# Mutating a minibinder against holo-[acyl-carrier-protein] synthase

The target is bacterial holo-[acyl-carrier-protein] synthase.

Target sequence: MIRGIGIDIIEVARIEANIHKYGQKFLDKVFTEEEQKYCQSFRQSSKNFAGRFAAKEAVVKALGTGLTGGLSWTDLAILNNEQGKPYLALTDTFKKHFKNPLIHISISHCQEYATATAIWEE

Starting binder sequence: SARRMMRRVERKVEAIVAKSERRGAPPPEAEWRAMEAEAHAGQRAYPGESGRLSLLLIVLSILRN

Predicted complex (target, then binder):
């Protein structure tokens, strides 16, 4: 049973501008070290960062409560398997807060935008 | 409308960010806590309009540290 659905769209340029202005401080607030290493392996990393932010926002929307209760954006990570497919990894803190939710994600981007969907299932 | 309400909250956060950057100092704790609470309430009330506000709150959290 689907318990929630979330979608987000974000301008790649908005993510790029924040990375440019605030640098590592911005990256550390939003992305785990593992996410940063992966995204920075690409020449145009801003699209990858934007996709991950869109995915995290979509997950939070699907859950319906916002990012509250002492949770941070680094309590969610978008990682990649050996085939390069993105998947959602959650900290124990996040899992305890939401009772170990089962969530599926999909991410897409073009030159100007990144978008993601999240489906929270029973 | 939900868009006008969220734009109002966004402008308030933008103003606090700009003030903090002009002064070269973090916003007063009471000010950023009050604004963060108002912003989160807006996101709960209008979830479809939340993405830009999330980025502004992240910037605010950088400046308070």
């Amino acid at each position: 049973m689907i318990r929630g659905i979330g979608i987000d769209i974000i301008e790649v340029a908005r993510i790029e501008a924040n990375i440019h202005k605030y640098g590592q401080k911005f990256l550390d607030k939003v992305f785990t070290e593992e996410e940063q290493k992966y995204c920075q392996s690409f020449r145009q990393s801003s699209k990858n960062f934007a996709g991950r932010f869109a995915a995290k926002e979509a997950v939070v929307k699907a859950l319906g409560t916002g990012l509250t209760g002492g949770l941070s954006w680094t309590d969610l990570a978008i990682l990649n398997n050996e085939q390069g497919k993105p998947y959602l990894a959650l900290t124990d803190t996040f899992k305890k807060h939401f009772k170990n939710p089962l969530i599926h994600i999909s991410i897409s981007h073009c030159q100007e935008y990144a978008t993601a969907t999240a489906i929270w299932e029973e | 409308s939900a868009r006008r309400m969220m734009r109002r909250v966004e402008r308030k956060v933008e103003a606090i960010v700009a003030k903090s950057e002009r002064r070269g100092a973090p916003p007063p704790e009471a000010e950023w806590r009050a604004m963060e609470a108002e912003a989160h309430a807006g996101q709960r009330a209008y979830p479809g309009e939340s993405g830009r506000l999330s980025l502004l709150l992240i910037v605010l959290s950088i400046l308070r540290n």

Every structure here, and every gain, loss or lack of change in binding, is computed rather than measured.

## Serine 50 to tyrosine

Problem: Does this mutation in the binder's third helix favour binding or disfavour it?

Solution: Neither, the prediction suggests. Ser50 hydrogen-bonds to target Glu57, whereas tyrosine rests against Glu57, Val60 and Lys61, perhaps an even trade. Elsewhere, binder Glu10 and Arg52 gain salt bridges to target Arg14 and Glu11, while binder Glu21 loses its hydrogen bond to target Tyr22. The starting sequence remains the working design.

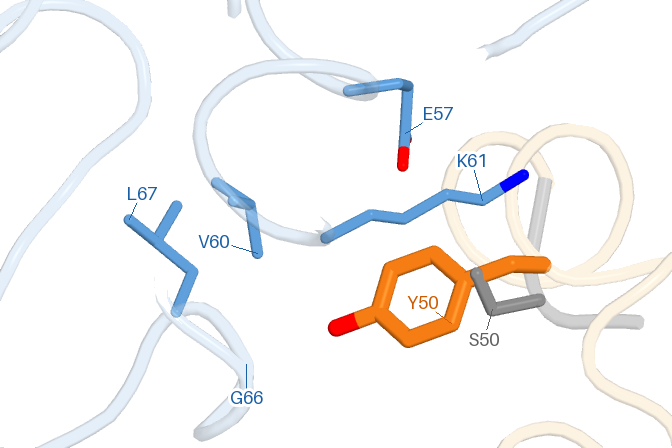
Serine 50 to tyrosine, with the old side chain gray, the new one orange, and target Glu57, Val60 and Lys61 blue. Only one of the repeated predictions is pictured each time, with dashes for its possible hydrogen bonds; some don't hold up in repeat predictions, and the text doesn't count them.

## Arginine 23 to glutamate

Problem: Can I order this mutant without worrying about losing binding?

Solution: Yes, binding is predicted to hold steady. Neither side chain at this first-helix position keeps contact with the target, which may explain why reversing the charge matters little. The working design keeps arginine.

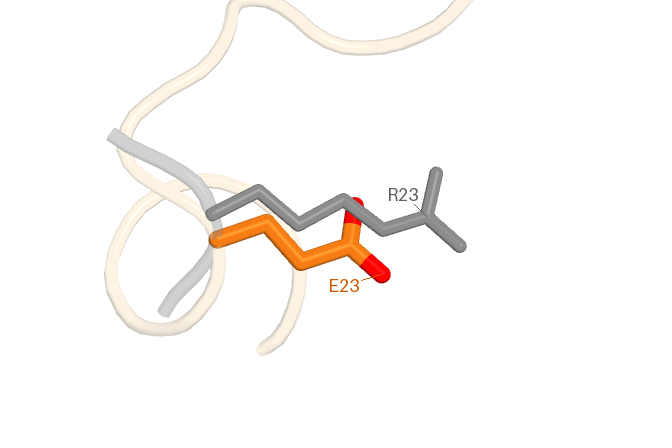
Arginine 23 to glutamate, with no target residue close enough to draw.

## Isoleucine 58 to tyrosine

Problem: Does this mutation compromise binding relative to the working design?

Solution: Yes, predicted binding weakens. In the third helix, Ile58 nestles against target Phe26, Val30 and Trp73. Tyrosine trades Phe26 for Phe53 and hydrogen-bonds to target Glu57, which loses its bond to binder Ser50. A large polar ring may suit this hydrophobic patch poorly. Isoleucine stays.

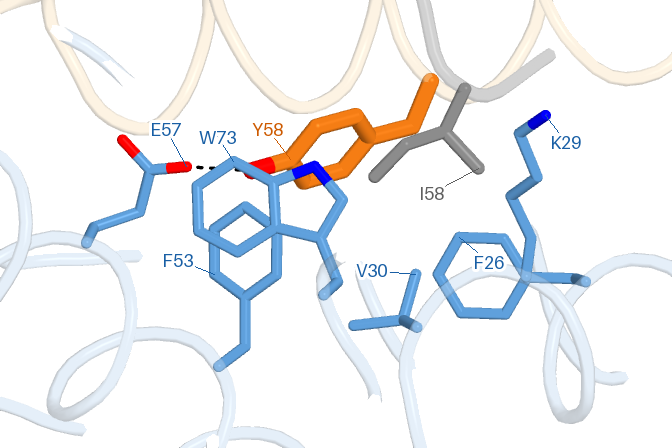
Isoleucine 58 to tyrosine, among target Phe26, Val30, Phe53, Glu57 and Trp73.

## Leucine 63 to arginine

Problem: Is this mutation tolerated without loss of affinity?

Solution: Yes, and predicted affinity even improves, making this the working design. Near the third helix's end, Leu63 grazes target Tyr22, while arginine finds no lasting partner. Binder Glu10 and Arg52 gain salt bridges to target Arg14 and Glu11, and binder Glu21 loses its links to target Lys21 and Tyr22. Both tyrosine mutants gain the same bridges, so those alone cannot explain the improvement.

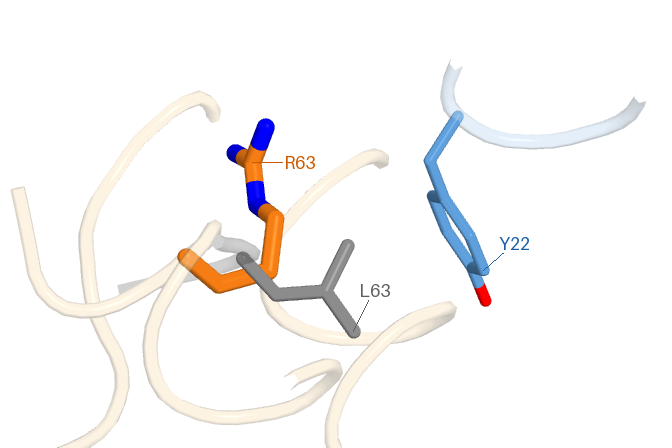
Leucine 63 to arginine, beside target Tyr22.

## Serine 50 to asparagine, leucine 55 to glutamate, isoleucine 58 to phenylalanine, serine 61 to tryptophan

Problem: Are these mutations likely to reinforce the interaction?

Solution: No, it is predicted to be severely undermined, and the mutant is dropped. No reliable bound structure emerges. Leu55 normally sits among target Ile10, Arg14, Ile15, Phe26 and Phe53, and burying a charge in that mostly oily site is a plausible cause, though none of the mutations is tested alone.

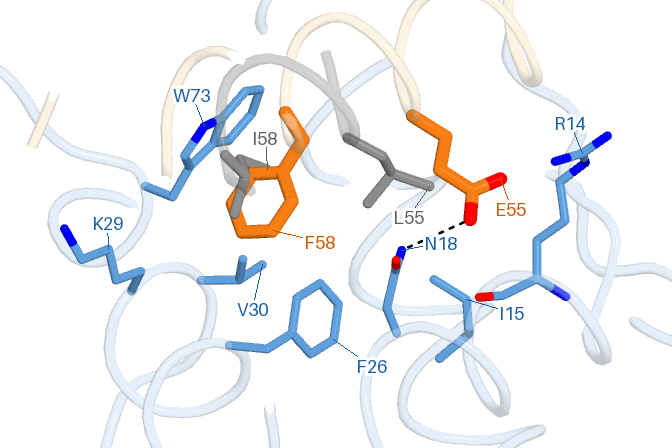
Leucine 55 to glutamate and isoleucine 58 to phenylalanine, near target Arg14, Ile15, Phe26 and Trp73.

## Tryptophan 32 to leucine

Problem: Does this mutation favour binding or disfavour it?

Solution: It is predicted to favour binding, and Leu32 joins Arg63 in the working design. Neither residue at this second-helix position steadily touches the target, so contacts do not explain the gain.

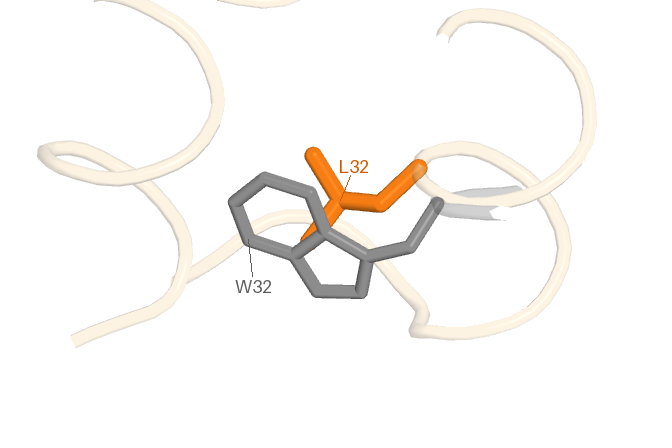
Tryptophan 32 to leucine, with no target residue near enough to show.

## Serine 61 to alanine

Problem: Can I order this mutant without worrying about losing binding?

Solution: Yes, binding is expected to hold. Both residues only brush target Lys29 from the third helix, so the hydroxyl seems to add little here. The working design keeps serine.

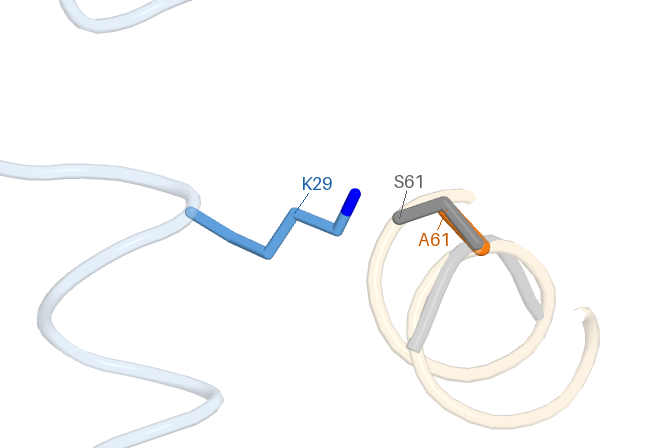
Serine 61 to alanine, beside target Lys29.

## Arginine 8 to lysine, arginine 33 to glutamine, isoleucine 58 to valine, arginine 63 to leucine

Problem: Do these mutations compromise binding relative to the working design?

Solution: No, they are a predicted improvement, and all four carry forward. The smaller Val58 keeps target Phe26 and Val30 and exchanges Trp73 for Lys29. Binder positions 8, 33 and 63 have no lasting target contact before or after, while binder Glu21 regains its salt bridge to target Lys21. No single mutation can take the credit.

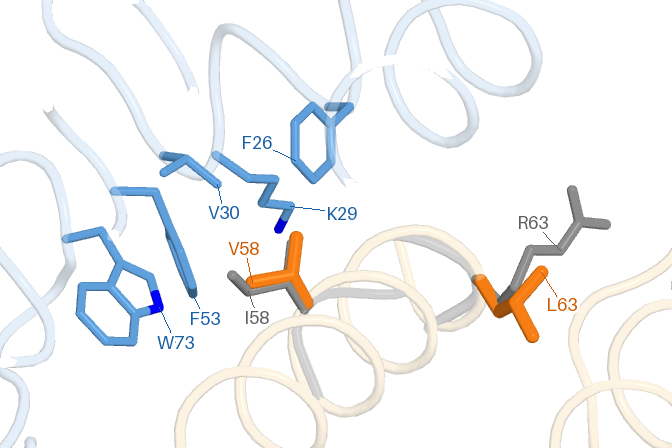
Isoleucine 58 to valine and arginine 63 to leucine, with target Phe26, Lys29, Val30 and Trp73.

## Serine 54 to tyrosine, valine 58 to tyrosine, serine 61 to aspartate, isoleucine 62 to proline

Problem: Are these mutations tolerated without loss of affinity?

Solution: No, predicted affinity falls sharply, and none is kept. The mutant cannot be placed with confidence. In the working design, Ser54 hydrogen-bonds to target Glu57 beside Phe53 and Trp73, and Ile62 lies against target Tyr22, Lys25, Phe26 and Lys29. The tyrosines may crowd the interface, and proline may distort the third helix.

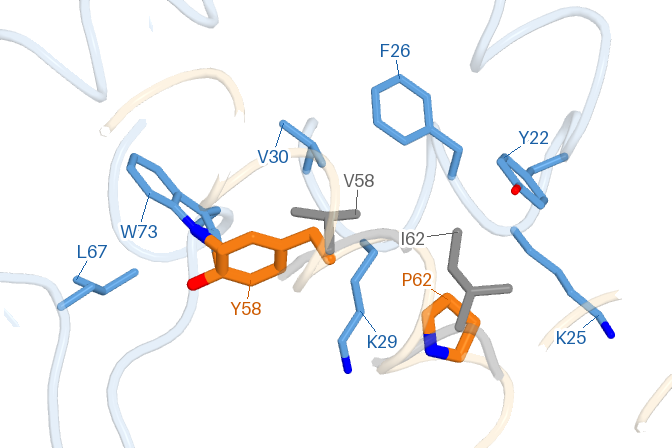
Valine 58 to tyrosine and isoleucine 62 to proline, near target Tyr22, Phe26, Lys29 and Trp73.

## Lysine 8 to arginine, histidine 40 to arginine, valine 58 to isoleucine, serine 61 to alanine

Problem: Are these mutations likely to reinforce the interaction?

Solution: No, its predicted strength is about the same, so the working design stands. Ile58 reaches target Trp73 in place of Lys29, and Ala61 gives up the hydrogen bond serine now makes to Lys29. Binder positions 8 and 40 remain without steady partners. Either branched residue seems acceptable at 58.

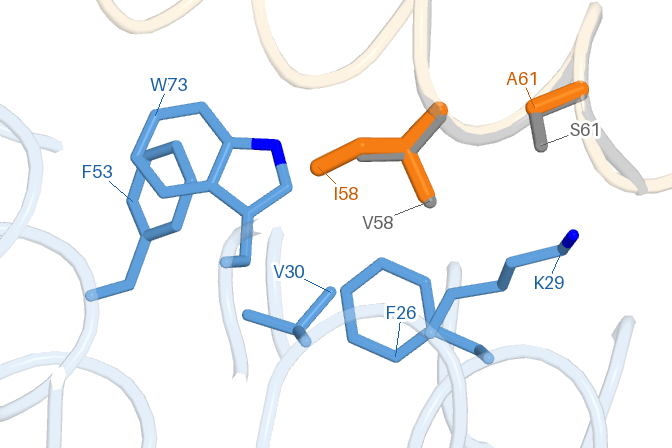
Valine 58 to isoleucine and serine 61 to alanine, with target Phe26, Lys29, Val30 and Trp73.

## Glutamate 10 to lysine, glutamate 21 to proline, serine 50 to alanine, serine 61 to methionine

Problem: Do these mutations favour binding or disfavour it?

Solution: They strongly disfavour predicted binding and are discarded. The first-helix salt bridges to target Arg14 and Lys21 disappear, as do the serines' hydrogen bonds to target Glu57 and Lys29. These polar losses probably add up, although their shares are unknown.

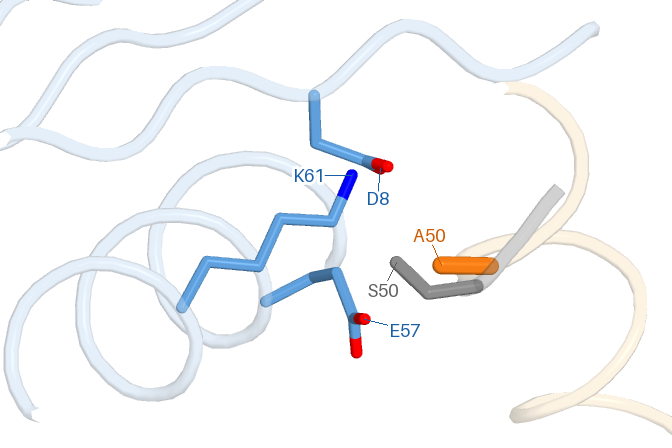
Serine 50 to alanine, near target Asp8, Glu57 and Lys61.

## Serine 50 to phenylalanine

Problem: Can I order this mutant without worrying about losing binding?

Solution: No, predicted binding drops steeply, so serine stays. Phenylalanine leans on target Glu57 and Lys61 without serine's hydrogen bond, and binder Arg52 loses contact with target Ile10. Tyrosine's hydroxyl may suit these charged surroundings better, though its neutral result comes from an earlier working design.

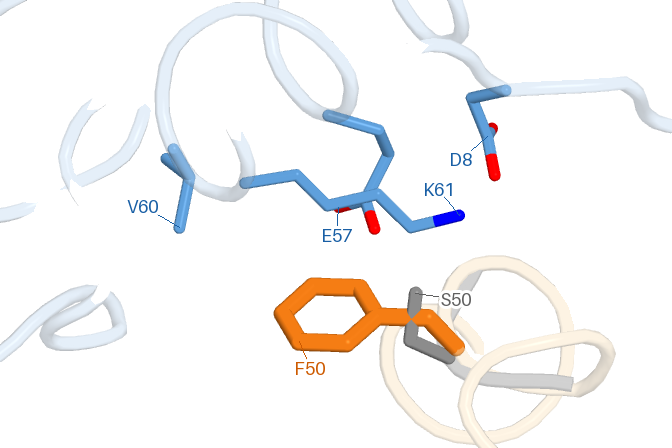
Serine 50 to phenylalanine, near target Glu57, Val60 and Lys61.

## Glutamate 10 to tyrosine

Problem: Does this mutation compromise binding relative to the working design?

Solution: Yes, computed binding suffers greatly, and glutamate is retained. The salt bridge to target Arg14 becomes a hydrogen bond, and binder Arg52 leaves target Ile10. The negative charge probably matters, perhaps by easing repulsion between target Arg14 and nearby binder Arg52.

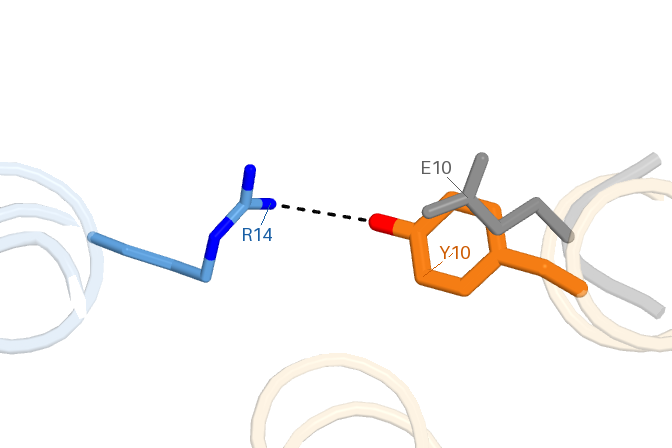
Glutamate 10 to tyrosine beside target Arg14, with the old binder laid onto the new pose.

## Glycine 51 to valine

Problem: Is this mutation tolerated without loss of affinity?

Solution: No, predicted affinity falls, so glycine stays. In the third helix, Gly51 skims target Asp8, Ile10, Phe53 and Glu57. Valine presses against them, while binder Arg52 loses target Ile10. The added contact may amount to crowding, with a greasy group beside acidic ones.

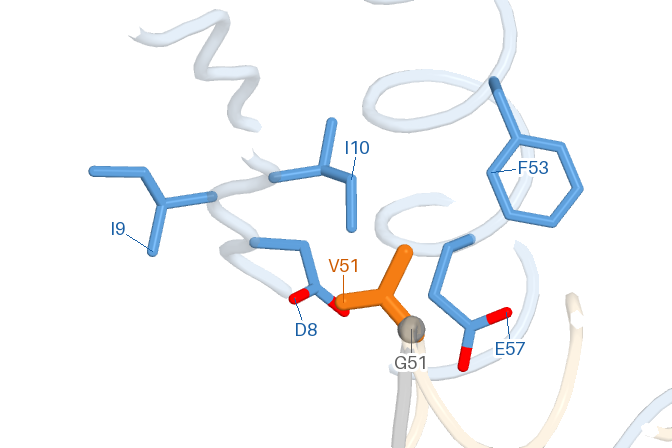
Glycine 51 to valine, among target Asp8, Ile10, Phe53 and Glu57.

## Glutamate 10 to glutamine, serine 50 to arginine, arginine 52 to alanine, serine 61 to aspartate

Problem: Are these mutations likely to reinforce the interaction?

Solution: No, they are predicted to undermine it and are set aside. Arg50 and Asp61 form salt bridges to target Glu57 and Lys29, but Gln10 and Ala52 forfeit those to target Arg14 and Glu11. The new pairs apparently fail to make up for what is lost.

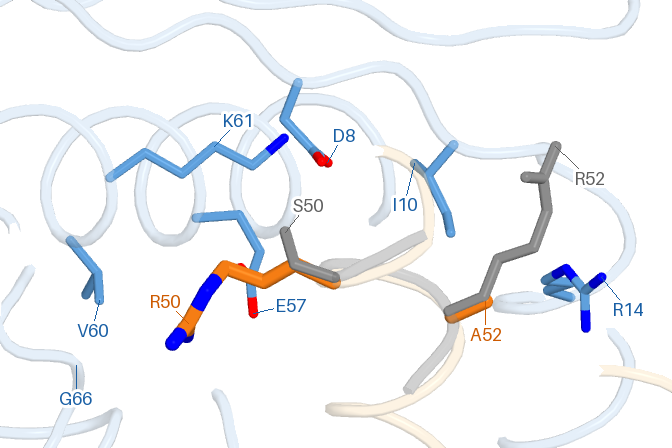
Serine 50 to arginine and arginine 52 to alanine, near target Ile10, Arg14, Glu57 and Lys61.

## Glutamate 10 to lysine, glutamate 21 to aspartate, arginine 52 to leucine, isoleucine 62 to lysine

Problem: Do these mutations favour binding or disfavour it?

Solution: They heavily disfavour modelled binding, and none is adopted. The mutant's position on the target is uncertain. Lys10 could repel target Arg14, Leu52 cannot form a salt bridge with target Glu11, and Lys62 would bring positive charge toward target Lys25 and Lys29. Any of these might contribute.

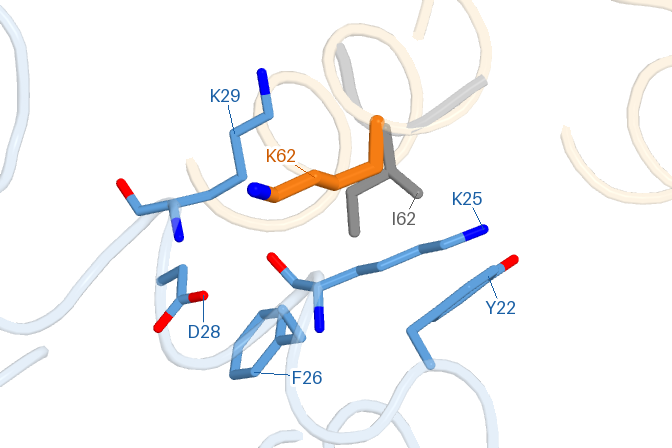
Isoleucine 62 to lysine near target Tyr22, Lys25, Phe26 and Lys29, with the mutant laid onto the earlier design's pose.

## Valine 17 to methionine

Problem: Can I order this mutant without worrying about losing binding?

Solution: No, binding is expected to drop, so valine stays. From the first helix, Val17 lightly touches target Lys21 and Tyr22. The longer methionine settles against Lys21, which loses its salt bridge to binder Glu21, possibly a poor exchange.

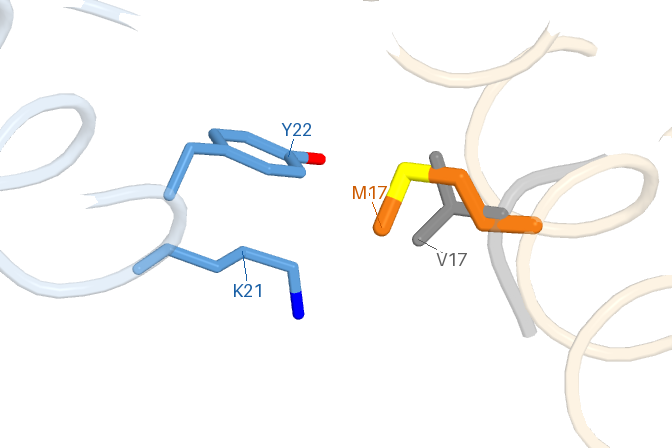
Valine 17 to methionine, beside target Lys21 and Tyr22.

## Glycine 51 to leucine, arginine 52 to lysine, valine 58 to phenylalanine, valine 59 to tryptophan

Problem: Do these mutations compromise binding relative to the working design?

Solution: Yes, predicted binding is far weaker, and they are left behind. No dependable complex emerges. Gly51 lies close to the target, Val58 meets target Phe26, Lys29 and Val30, and Val59 meets target Tyr22. Enlarging all three may keep the helix from seating.

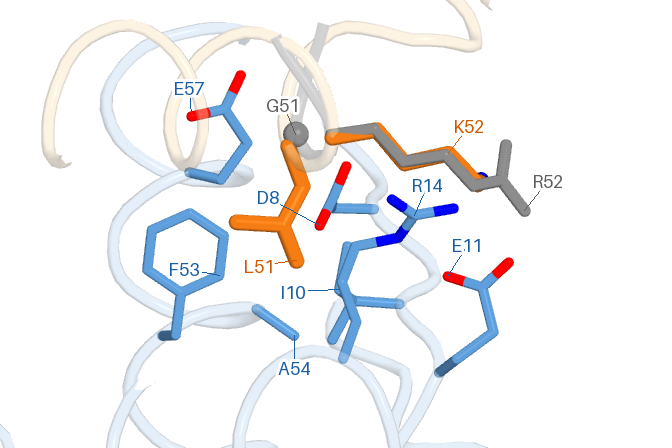
Arginine 52 to lysine and glycine 51 to leucine near target Asp8, Ile10, Glu11 and Arg14, with the mutant laid onto the earlier design's pose.

## Serine 50 to aspartate

Problem: Is this mutation tolerated without loss of affinity?

Solution: No, computed affinity declines, and serine remains. Aspartate gains a salt bridge to target Lys61 but puts negative charge beside Glu57, serine's hydrogen-bond partner. Binder Arg52 also loses target Ile10. Repulsion and lost contacts probably outweigh the new bridge.

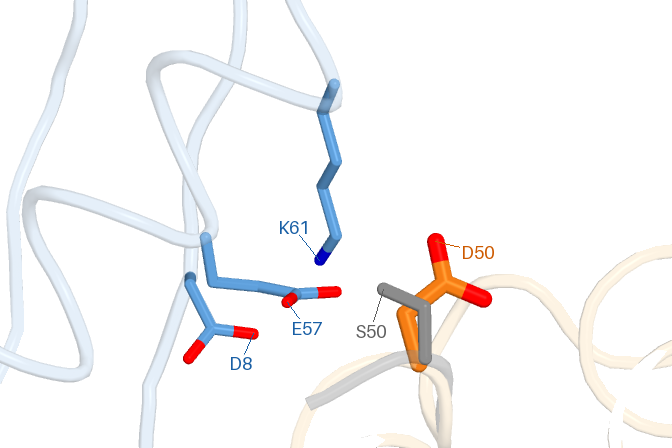
Serine 50 to aspartate, near target Asp8, Glu57 and Lys61.

## What this target wants from a binder

The best design overall is: SARRMMRKVERKVEAIVAKSERRGAPPPEAELQAMEAEAHAGQRAYPGESGRLSLLLVVLSILRN

It is predicted to bind far better than the start and carries arginine 8 to lysine, tryptophan 32 to leucine, arginine 33 to glutamine and isoleucine 58 to valine, with position 63 back to leucine. Of these, only Val58 steadily touches the target, so contacts leave much of the gain unexplained.

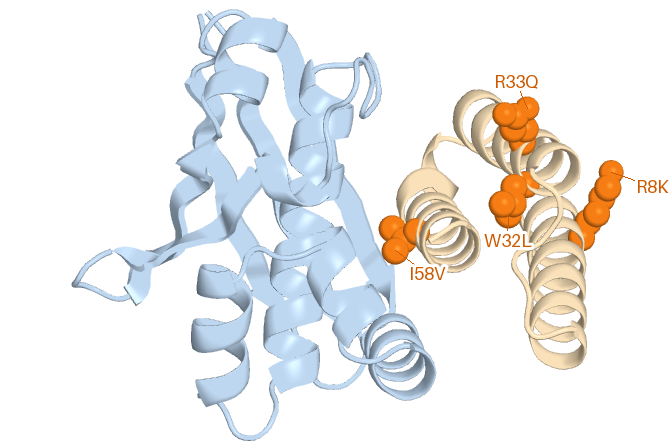
The final complex, with the target pale blue, the binder pale orange and side chains that differ from the start as orange spheres.

The predictions favour a third helix that lays aliphatic side chains on the target's hydrophobic patch around Phe26: Leu55, valine or isoleucine at 58, Val59 and Ile62. They also favour glycine at 51 and serines at 50 and 54 that hydrogen-bond to target Glu57, while 61 accepts serine or alanine. Support for positions 54, 55, 59 and 62 comes only from contacts and combined mutations.

Around that core, the favoured design pairs binder Glu10 with target Arg14, binder Glu21 with target Lys21, and binder Arg52 with target Glu11, with the clearest evidence for Glu10. The predictions argue against losing that charge, adding bulk at 51, placing aromatic rings at 58, or using methionine at 17 or phenylalanine or aspartate at 50. More tentatively, they discourage charges or proline in the hydrophobic core.